The target is a Nudix hydrolase domain-containing protein.

Target sequence: MPPPRPPAIRPLALCVFREGDRILVAHVVDRRGGALYHRPLGGGVEFGETAAAAVRREVREELGAEITDVALLGVLENLFVYEGEPRHEIVFVFDARLADAALYARDALPVTEEGDGWSDARWVALAEFAAGRERLVPGGLLELLGGR

Starting minibinder: MDFEDLSPEEKIERLEELAEEAADRGDEEALIRIRREVAEVEPEMQVTLVYFRNGSIRLFLYR

Backbone model:
């Protein structure tokens, strides 16, 4: 029998689109409790791929959209326990613009992603997260966007 | 009262204060040490290091 695999570090790339004081987020239902969380679009960085390339690919896959003005905002390094398992994520957070300006006028953008709990992406004011009325993931993202 | 005499909750509060001080002075090695100390006190605590674009690093804790 092969030995157990060691825990892996998961690189993620997320893309923040900003319109005034709002950001584009999808919500995710937690497998354990059905709690709603909001997250920017993005996903795992694949072997041989830069984080910026991953963000472009994920936005194409999820929204069918192109992006411009891609810039790194910062990096989150998260160590946590999920379902009894230690987890280690490195999250590259990018700022960008949607190339098609018409998308900023829509209240919701359909997301083509397999997985339970994904919704359409919606514009949500940062104040909702700061006030605790809505939850933004991953941890550290709200702080990063606040410019500490 | 010595750190070792503090309750776990008081230890976390003190470590948060030390992390703020370390971040303010740019002491990344202290932040890494504090991250480890948090794990010893409260293993289920989520620890996040945020690397800001301006080069600053801060540590945040989430339950």
């Amino acid at each position: 029998m092969p030995p157990p695999r060691p825990p892996a570090i998961r690189p993620l790339a997320l893309c923040v689109f900003r319109e005034g004081d709002r950001i584009l987020v999808a919500h995710v239902v937690d497998r354990r409790g059905g709690a709603l969380y909001h997250r920017p679009l993005g996903g795992g960085v694949e072997f041989g791929e830069t984080a910026a390339a991953a963000v472009r690919r994920e936005v194409r896959e999820e929204l069918g959209a192109e992006i411009t003005d891609v810039a790194l905002l910062g990096v989150l390094e998260n160590l946590f326990v999920y379902e009894g398992e230690p987890r280690h994520e490195i999250v590259f957070v990018f700022d960008a613009r949607l190339a098609d300006a018409a998308l900023y006028a829509r209240d919701a953008l359909p997301v083509t992603e397999e997985g339970d709990g994904w919704s359409d992406a919606r514009w949500v004011a940062l104040a909702e997260f700061a006030a605790g009325r809505e939850r933004l993931v991953p941890g550290g993202l709200l702080e990063l966007l606040g410019g500490r | 009262m010595d750190f070792e005499d503090l309750s776990p909750e008081e230890k976390i509060e003190r470590l948060e204060e030390l992390a703020e001080e370390a971040a303010d002075r740019g002491d990344e090695e202290a932040l890494i040490r504090i991250r480890r100390e948090v794990a010893e006190v409260e293993p289920e605590m989520q620890v996040t290091l945020v690397y800001f674009r301006n080069g600053s690093i801060r540590l945040f804790l989430y339950r």

Every structure and every effect on binding described here comes from computational prediction, and none has been measured.

Imagine the starting binder with L49K, V50K and Y62F. Its L49 pairs backbones with the target's E77, V50 rests on target L76, G140 and L144, and Y62 hydrogen-bonds to target G140 and E143. How would affinity compare?

Predicted affinity is far lower, and no reliable pose emerges. Burying lysine in the nonpolar patch around position 50 is a plausible cause, though the three replacements cannot be separated.

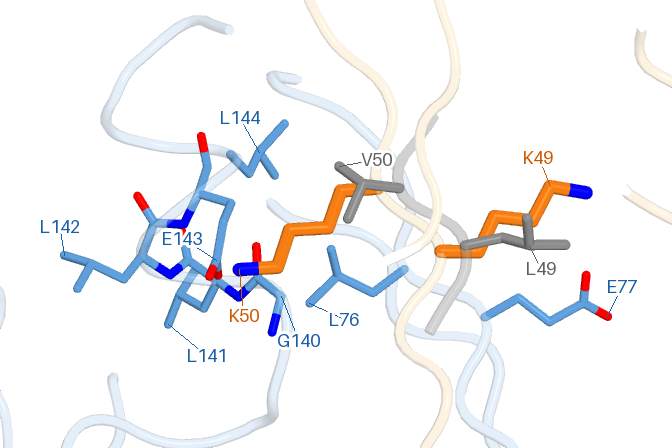
V50K and L49K overlaid on the earlier pose near target L76, E77 and L144, with old side chains gray, new ones orange and target residues blue. Throughout, dashed lines are the polar contacts of just the one model drawn; the text follows the consensus of the predictions, so the two can differ.

Is F52Y better, worse or a tie, given that the binder's F52 lies against the target's E143, L144 and R148?

Better, by prediction, so it becomes the working design. Tyrosine keeps those contacts, reaches target G147 and hydrogen-bonds to the backbone of E143. The added hydroxyl on the same ring probably outweighs a lost salt bridge between binder E20 and target R148.

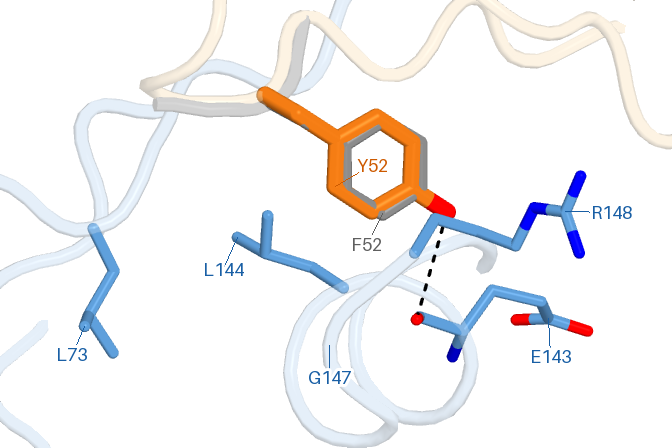
F52Y beside target E143, L144, G147 and R148.

Does R53L give the target a stronger partner? The binder's loop residue R53 touches target L72 and L73 and hydrogen-bonds to the L72 backbone.

No, the modelled partner is equivalent, and the working design stays. Leucine keeps both contacts without the hydrogen bond, suggesting that bond adds little.

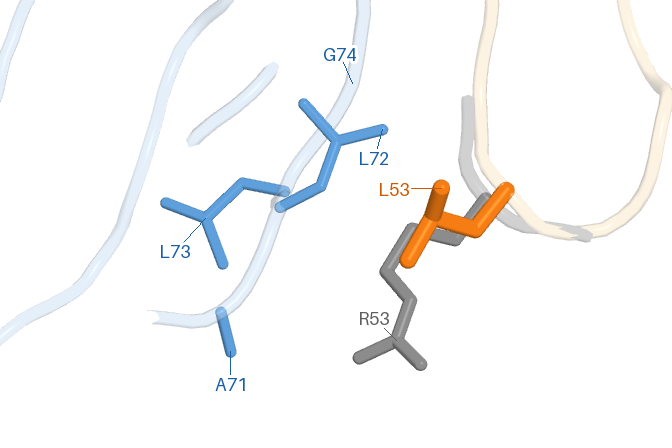
R53L beside target L72 and L73.

Suppose F60W is made on the binder's second strand, where F60 leans on the target's E143. What happens to affinity?

It is predicted to fall. Tryptophan still touches E143, but binder Y52 loses its hydrogen bond to that residue's backbone. The larger ring may disturb its neighbors.

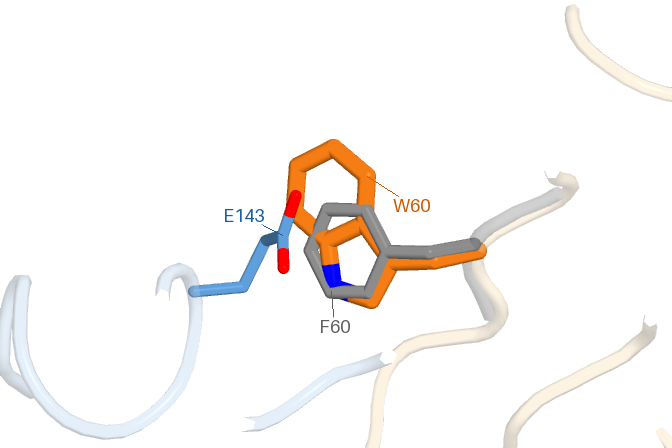
F60W beside target E143.

How would you rate R35Y, P43S and V47D together? Binder R35 contacts target L79 from a helix, P43 grazes target V81, and V47 pairs backbones with L79.

Far worse in the prediction, with no dependable pose. Aspartate favors strands poorly and could upset the pairing at 47, but any of the three may contribute.

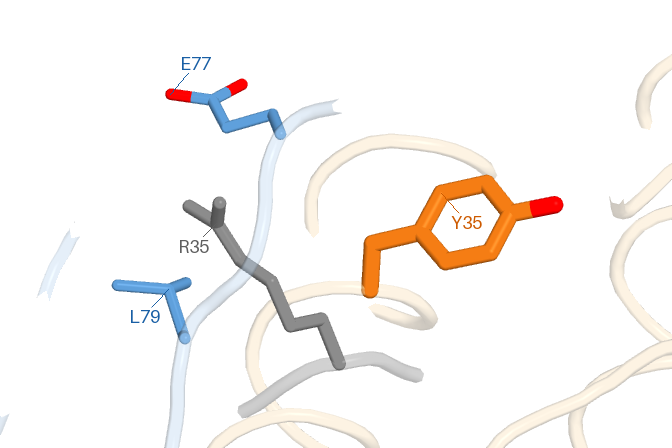
R35Y overlaid on the earlier pose near target E77 and L79.

Would Q46E strengthen binding? The binder's Q46, on its first strand, hydrogen-bonds to target N78 and lies against F80.

No, computed binding is about the same, and the replacement is left out. Glutamate, similar in shape, keeps both interactions and adds some packing against N78.

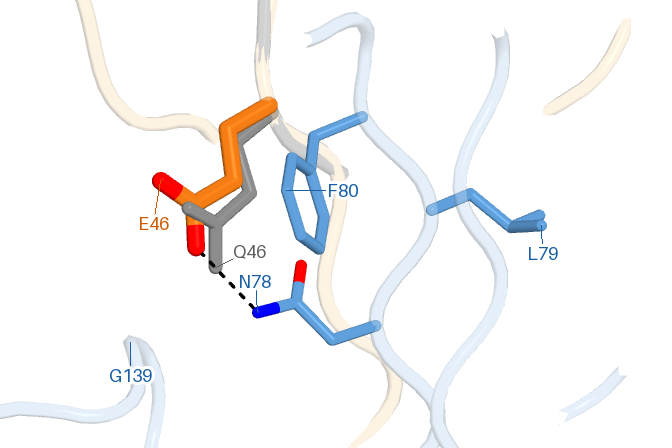
Q46E beside target N78 and F80.

Picture R35F alone, replacing the binder arginine that touches target L79. Where does affinity go?

Predicted affinity is roughly unchanged, so R35 stays. Phenylalanine also rests on L79, suggesting that this contact needs no charge. Binder Y51 gains contact with target E77, while binder T48 loses contact with target G139.

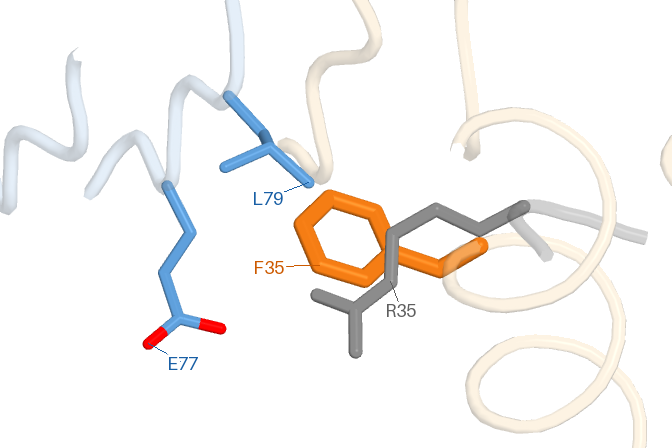
R35F near target E77 and L79.

Is Y52Q a gain, a loss or a tie? The binder's Y52 hydrogen-bonds to the target's E143 backbone and lies against E143, L144, G147 and R148.

A predicted loss. Glutamine only brushes target L73, L144 and G147. A flexible polar side chain apparently cannot cover the surface as the ring does.

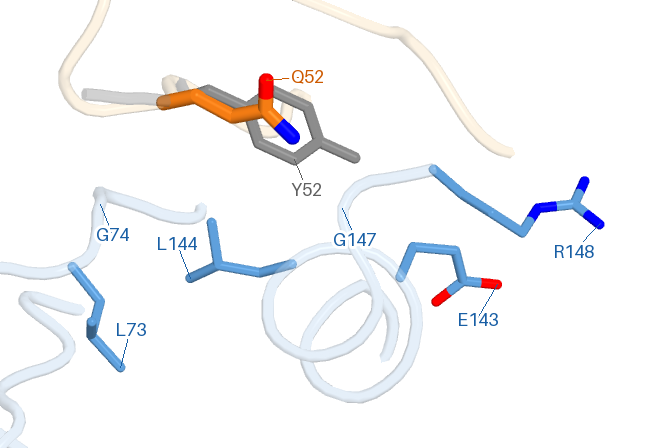
Y52Q among target L73, E143, L144, G147 and R148.

Does Y52I, putting a nonpolar side chain in place of that same tyrosine, make a stronger partner?

No, it is predicted to be much weaker, and the binder cannot be placed with confidence. Hydrophobicity alone seems insufficient, since short, branched isoleucine lacks the reach and flat face of an aromatic ring.

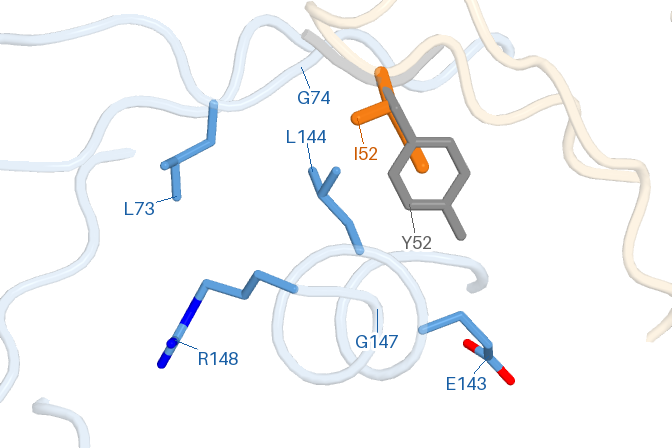
Y52I near target E143, L144, G147 and R148.

Consider Q46T, T48R and Y52E together. Binder Q46 and T48 both hydrogen-bond to target N78, T48 also touches target G139, and Y52 covers the patch around target L144. How does affinity compare?

Modelled affinity drops sharply, leaving no trustworthy pose. Losing the ring at 52 fits the earlier results, and arginine may crowd position 48, but neither effect is isolated.

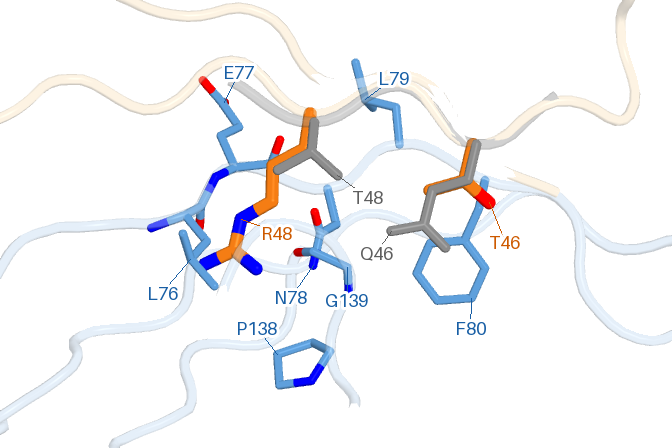
T48R and Q46T overlaid on the earlier pose near target N78, F80 and G139.

Where would you place R58P? The binder's R58 sits on the second strand, close to the like-charged target R148.

Far worse, as computed. Proline makes only slight contact with R148. It removes the charge repulsion, but it has no backbone NH and probably distorts the binder's strand.

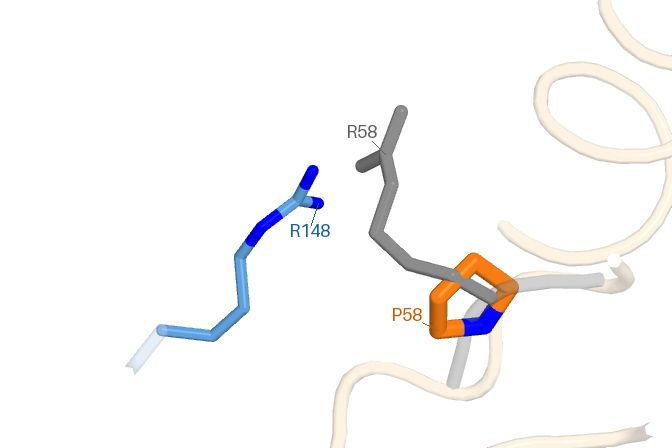
R58P beside target R148.

Do V47M, R58K and F60W together improve binding? Binder V47 pairs with target L79, R58 lies near target R148, and F60 touches target E143.

No, predicted binding is weaker. M47 keeps the pairing, K58 has no lasting target contact, and W60 still touches E143. Binder T48 even gains contacts, so these do not explain the decline, although F60W also fared worse alone.

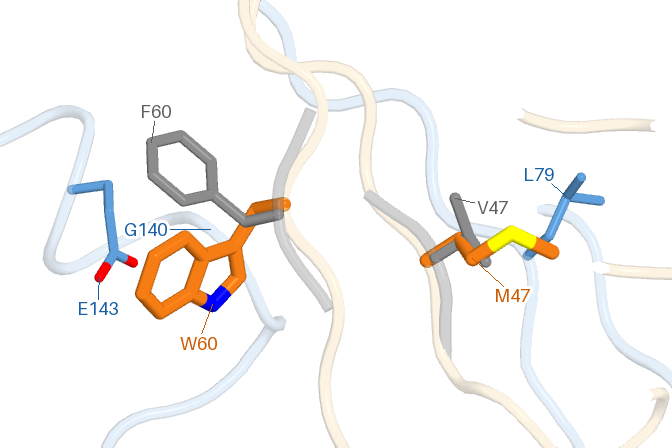
V47M and F60W near target L79 and E143.

Imagine R35M, A39V and Q46E combined. Binder R35 touches target L79, A39 on the same helix has no steady target contact, and Q46 engages target N78 and F80. What becomes of affinity?

Predicted affinity rises, and all three enter the working design. M35 rests on L79, V39 grazes it, and binder V47 now lies against it too. E46 keeps its contacts, E46 and binder T48 gain hydrogen bonds to the target's G139 backbone, and T48 reaches target L76. A snugger nonpolar setting for L79 may help. Q46E alone was a tie, and no single replacement can take the credit.

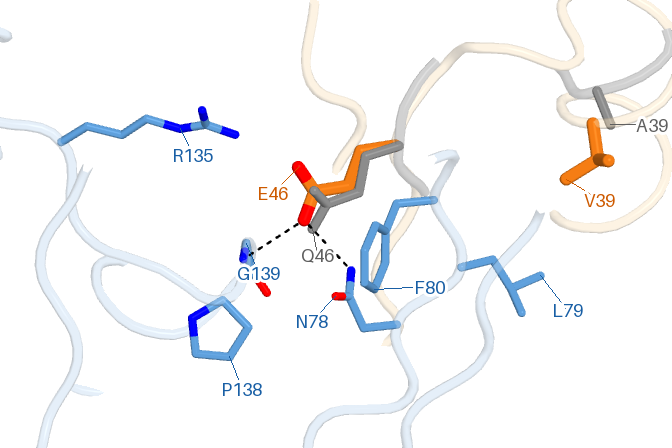
Q46E and A39V near target N78, L79, F80 and G139.

Better, worse or level: what of V47T, where the binder's valine both pairs with and leans on target L79?

Level, by prediction, so valine stays. Threonine, also branched and suited to strands, keeps the pairing. It loses the packing on L79 but gains a backbone hydrogen bond to target N78, perhaps an even trade.

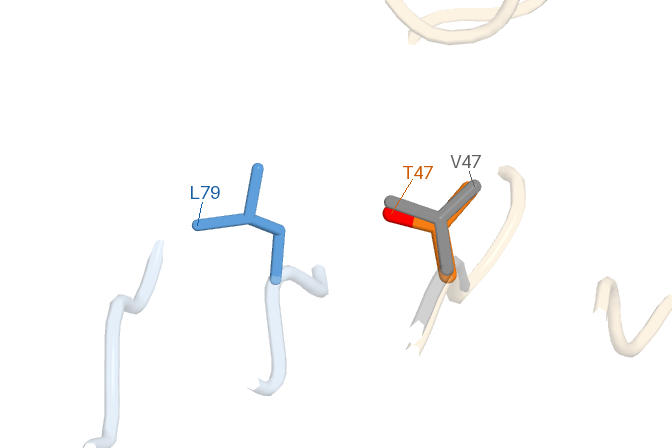
V47T beside target L79.

Does F60S, replacing the binder ring that rests on target E143, yield a stronger partner?

No, a computed equivalent, and F60 stays. Serine hydrogen-bonds to E143, while binder Y62 loses its bond to target G140 and binder V47 its packing on target L79. A ring seems dispensable here.

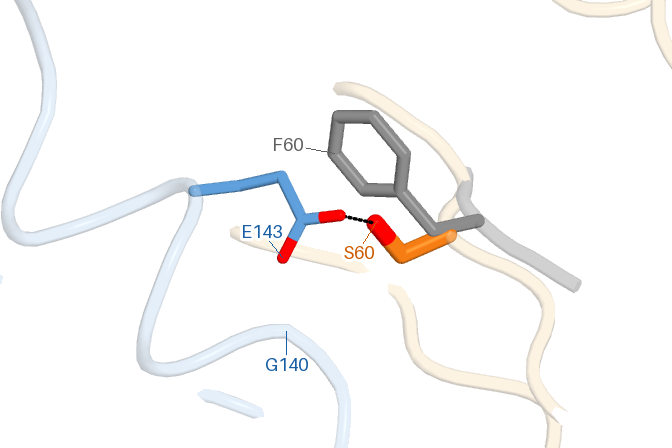
F60S near target G140 and E143.

Suppose Y51R is made, where the binder's Y51 pairs backbones with target V75 and lies against V75 and E77. How does affinity respond?

It is predicted to increase, and R51 joins the working design. Arginine keeps the V75 interactions and forms a salt bridge with E77, the likely source of the gain. Binder L49 also settles against E77, though binder V47 no longer packs against target L79.

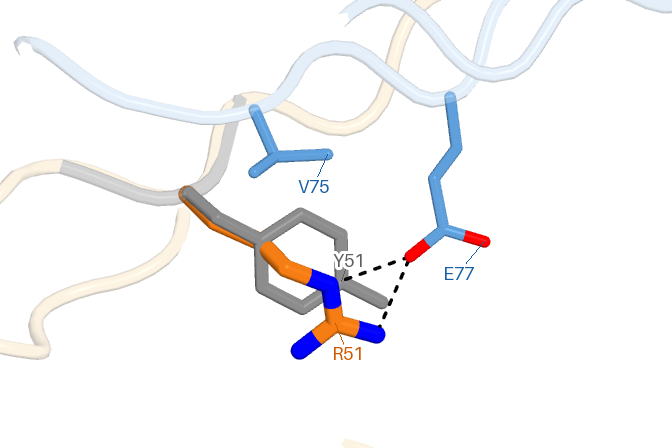
Y51R beside target V75 and E77.

What is the verdict on V50A, given that the binder's V50 nestles among target L76, G140 and L144?

Worse, in the prediction. Alanine only skims target V75 and L76, and binder T48 and R51 lose contacts too. It probably leaves the hollow underfilled, loosening the strand.

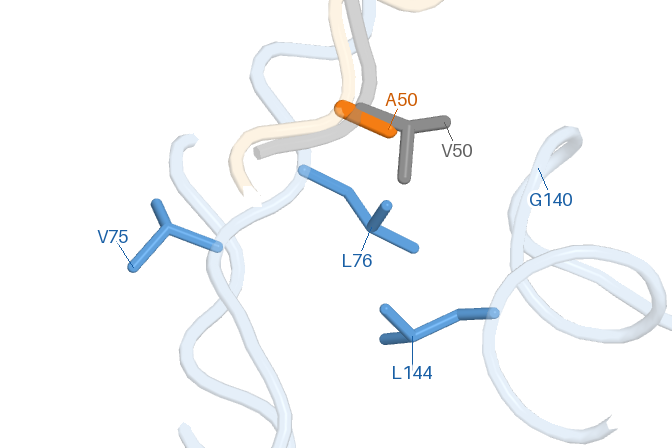
V50A among target V75, L76, G140 and L144.

Does V50I, adding one carbon to that same valine, make a stronger partner?

No, a weaker one is predicted. Isoleucine touches the same three target residues, so the contacts do not explain it. The space may simply fit valine best.

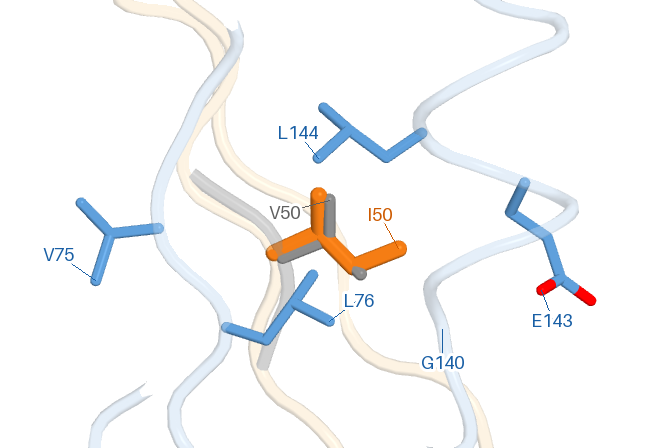
V50I among target L76, G140 and L144.

The best design overall carries R35M, A39V, Q46E, Y51R and F52Y. It is predicted to bind far better than the starting binder, with a confidently modelled interface.

Final sequence: MDFEDLSPEEKIERLEELAEEAADRGDEEALIRIMREVVEVEPEMEVTLVRYRNGSIRLFLYR

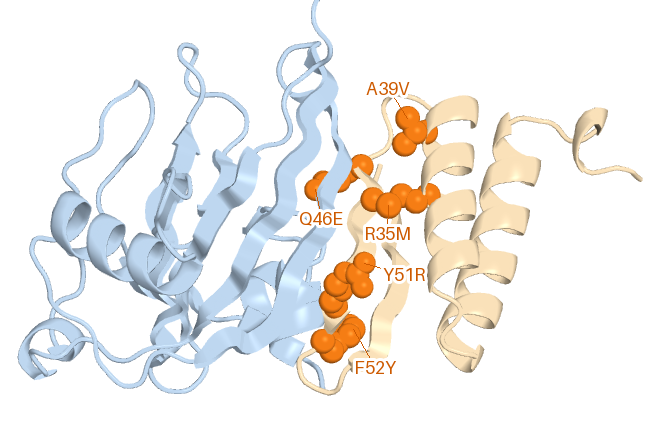
The final complex, with the target pale blue, the binder pale orange and side chains that differ from the start as orange spheres.

So what does this target want from a binder? The predictions favor a strand whose backbone, at binder positions 47, 49, 51 and 53, pairs with target L79, E77, V75 and L73. Along it, they favor valine at 50 against target L76, G140 and L144, arginine at 51 opposite target E77, and an aromatic ring at 52 over target L144, G147 and R148. Tyrosine does best there, although its hydrogen bond to target E143 is absent from the final model.

Polar side chains support this core. Binder E46 and T48 hydrogen-bond to target N78 and G139, E46 finally forms a salt bridge with target R135, and binder Y62 bonds to target G140 and E143. Nonpolar residues at binder 35 and 39 look useful near target L79, though their benefit appears only in combination.

Threonine at 47, leucine at 53 and serine at 60 appear tolerated. The predictions disfavor shrinking or enlarging V50, removing the ring at 52, proline at 58 and tryptophan at 60. New charges at 47 through 50 also look risky, though each was tried only alongside other replacements.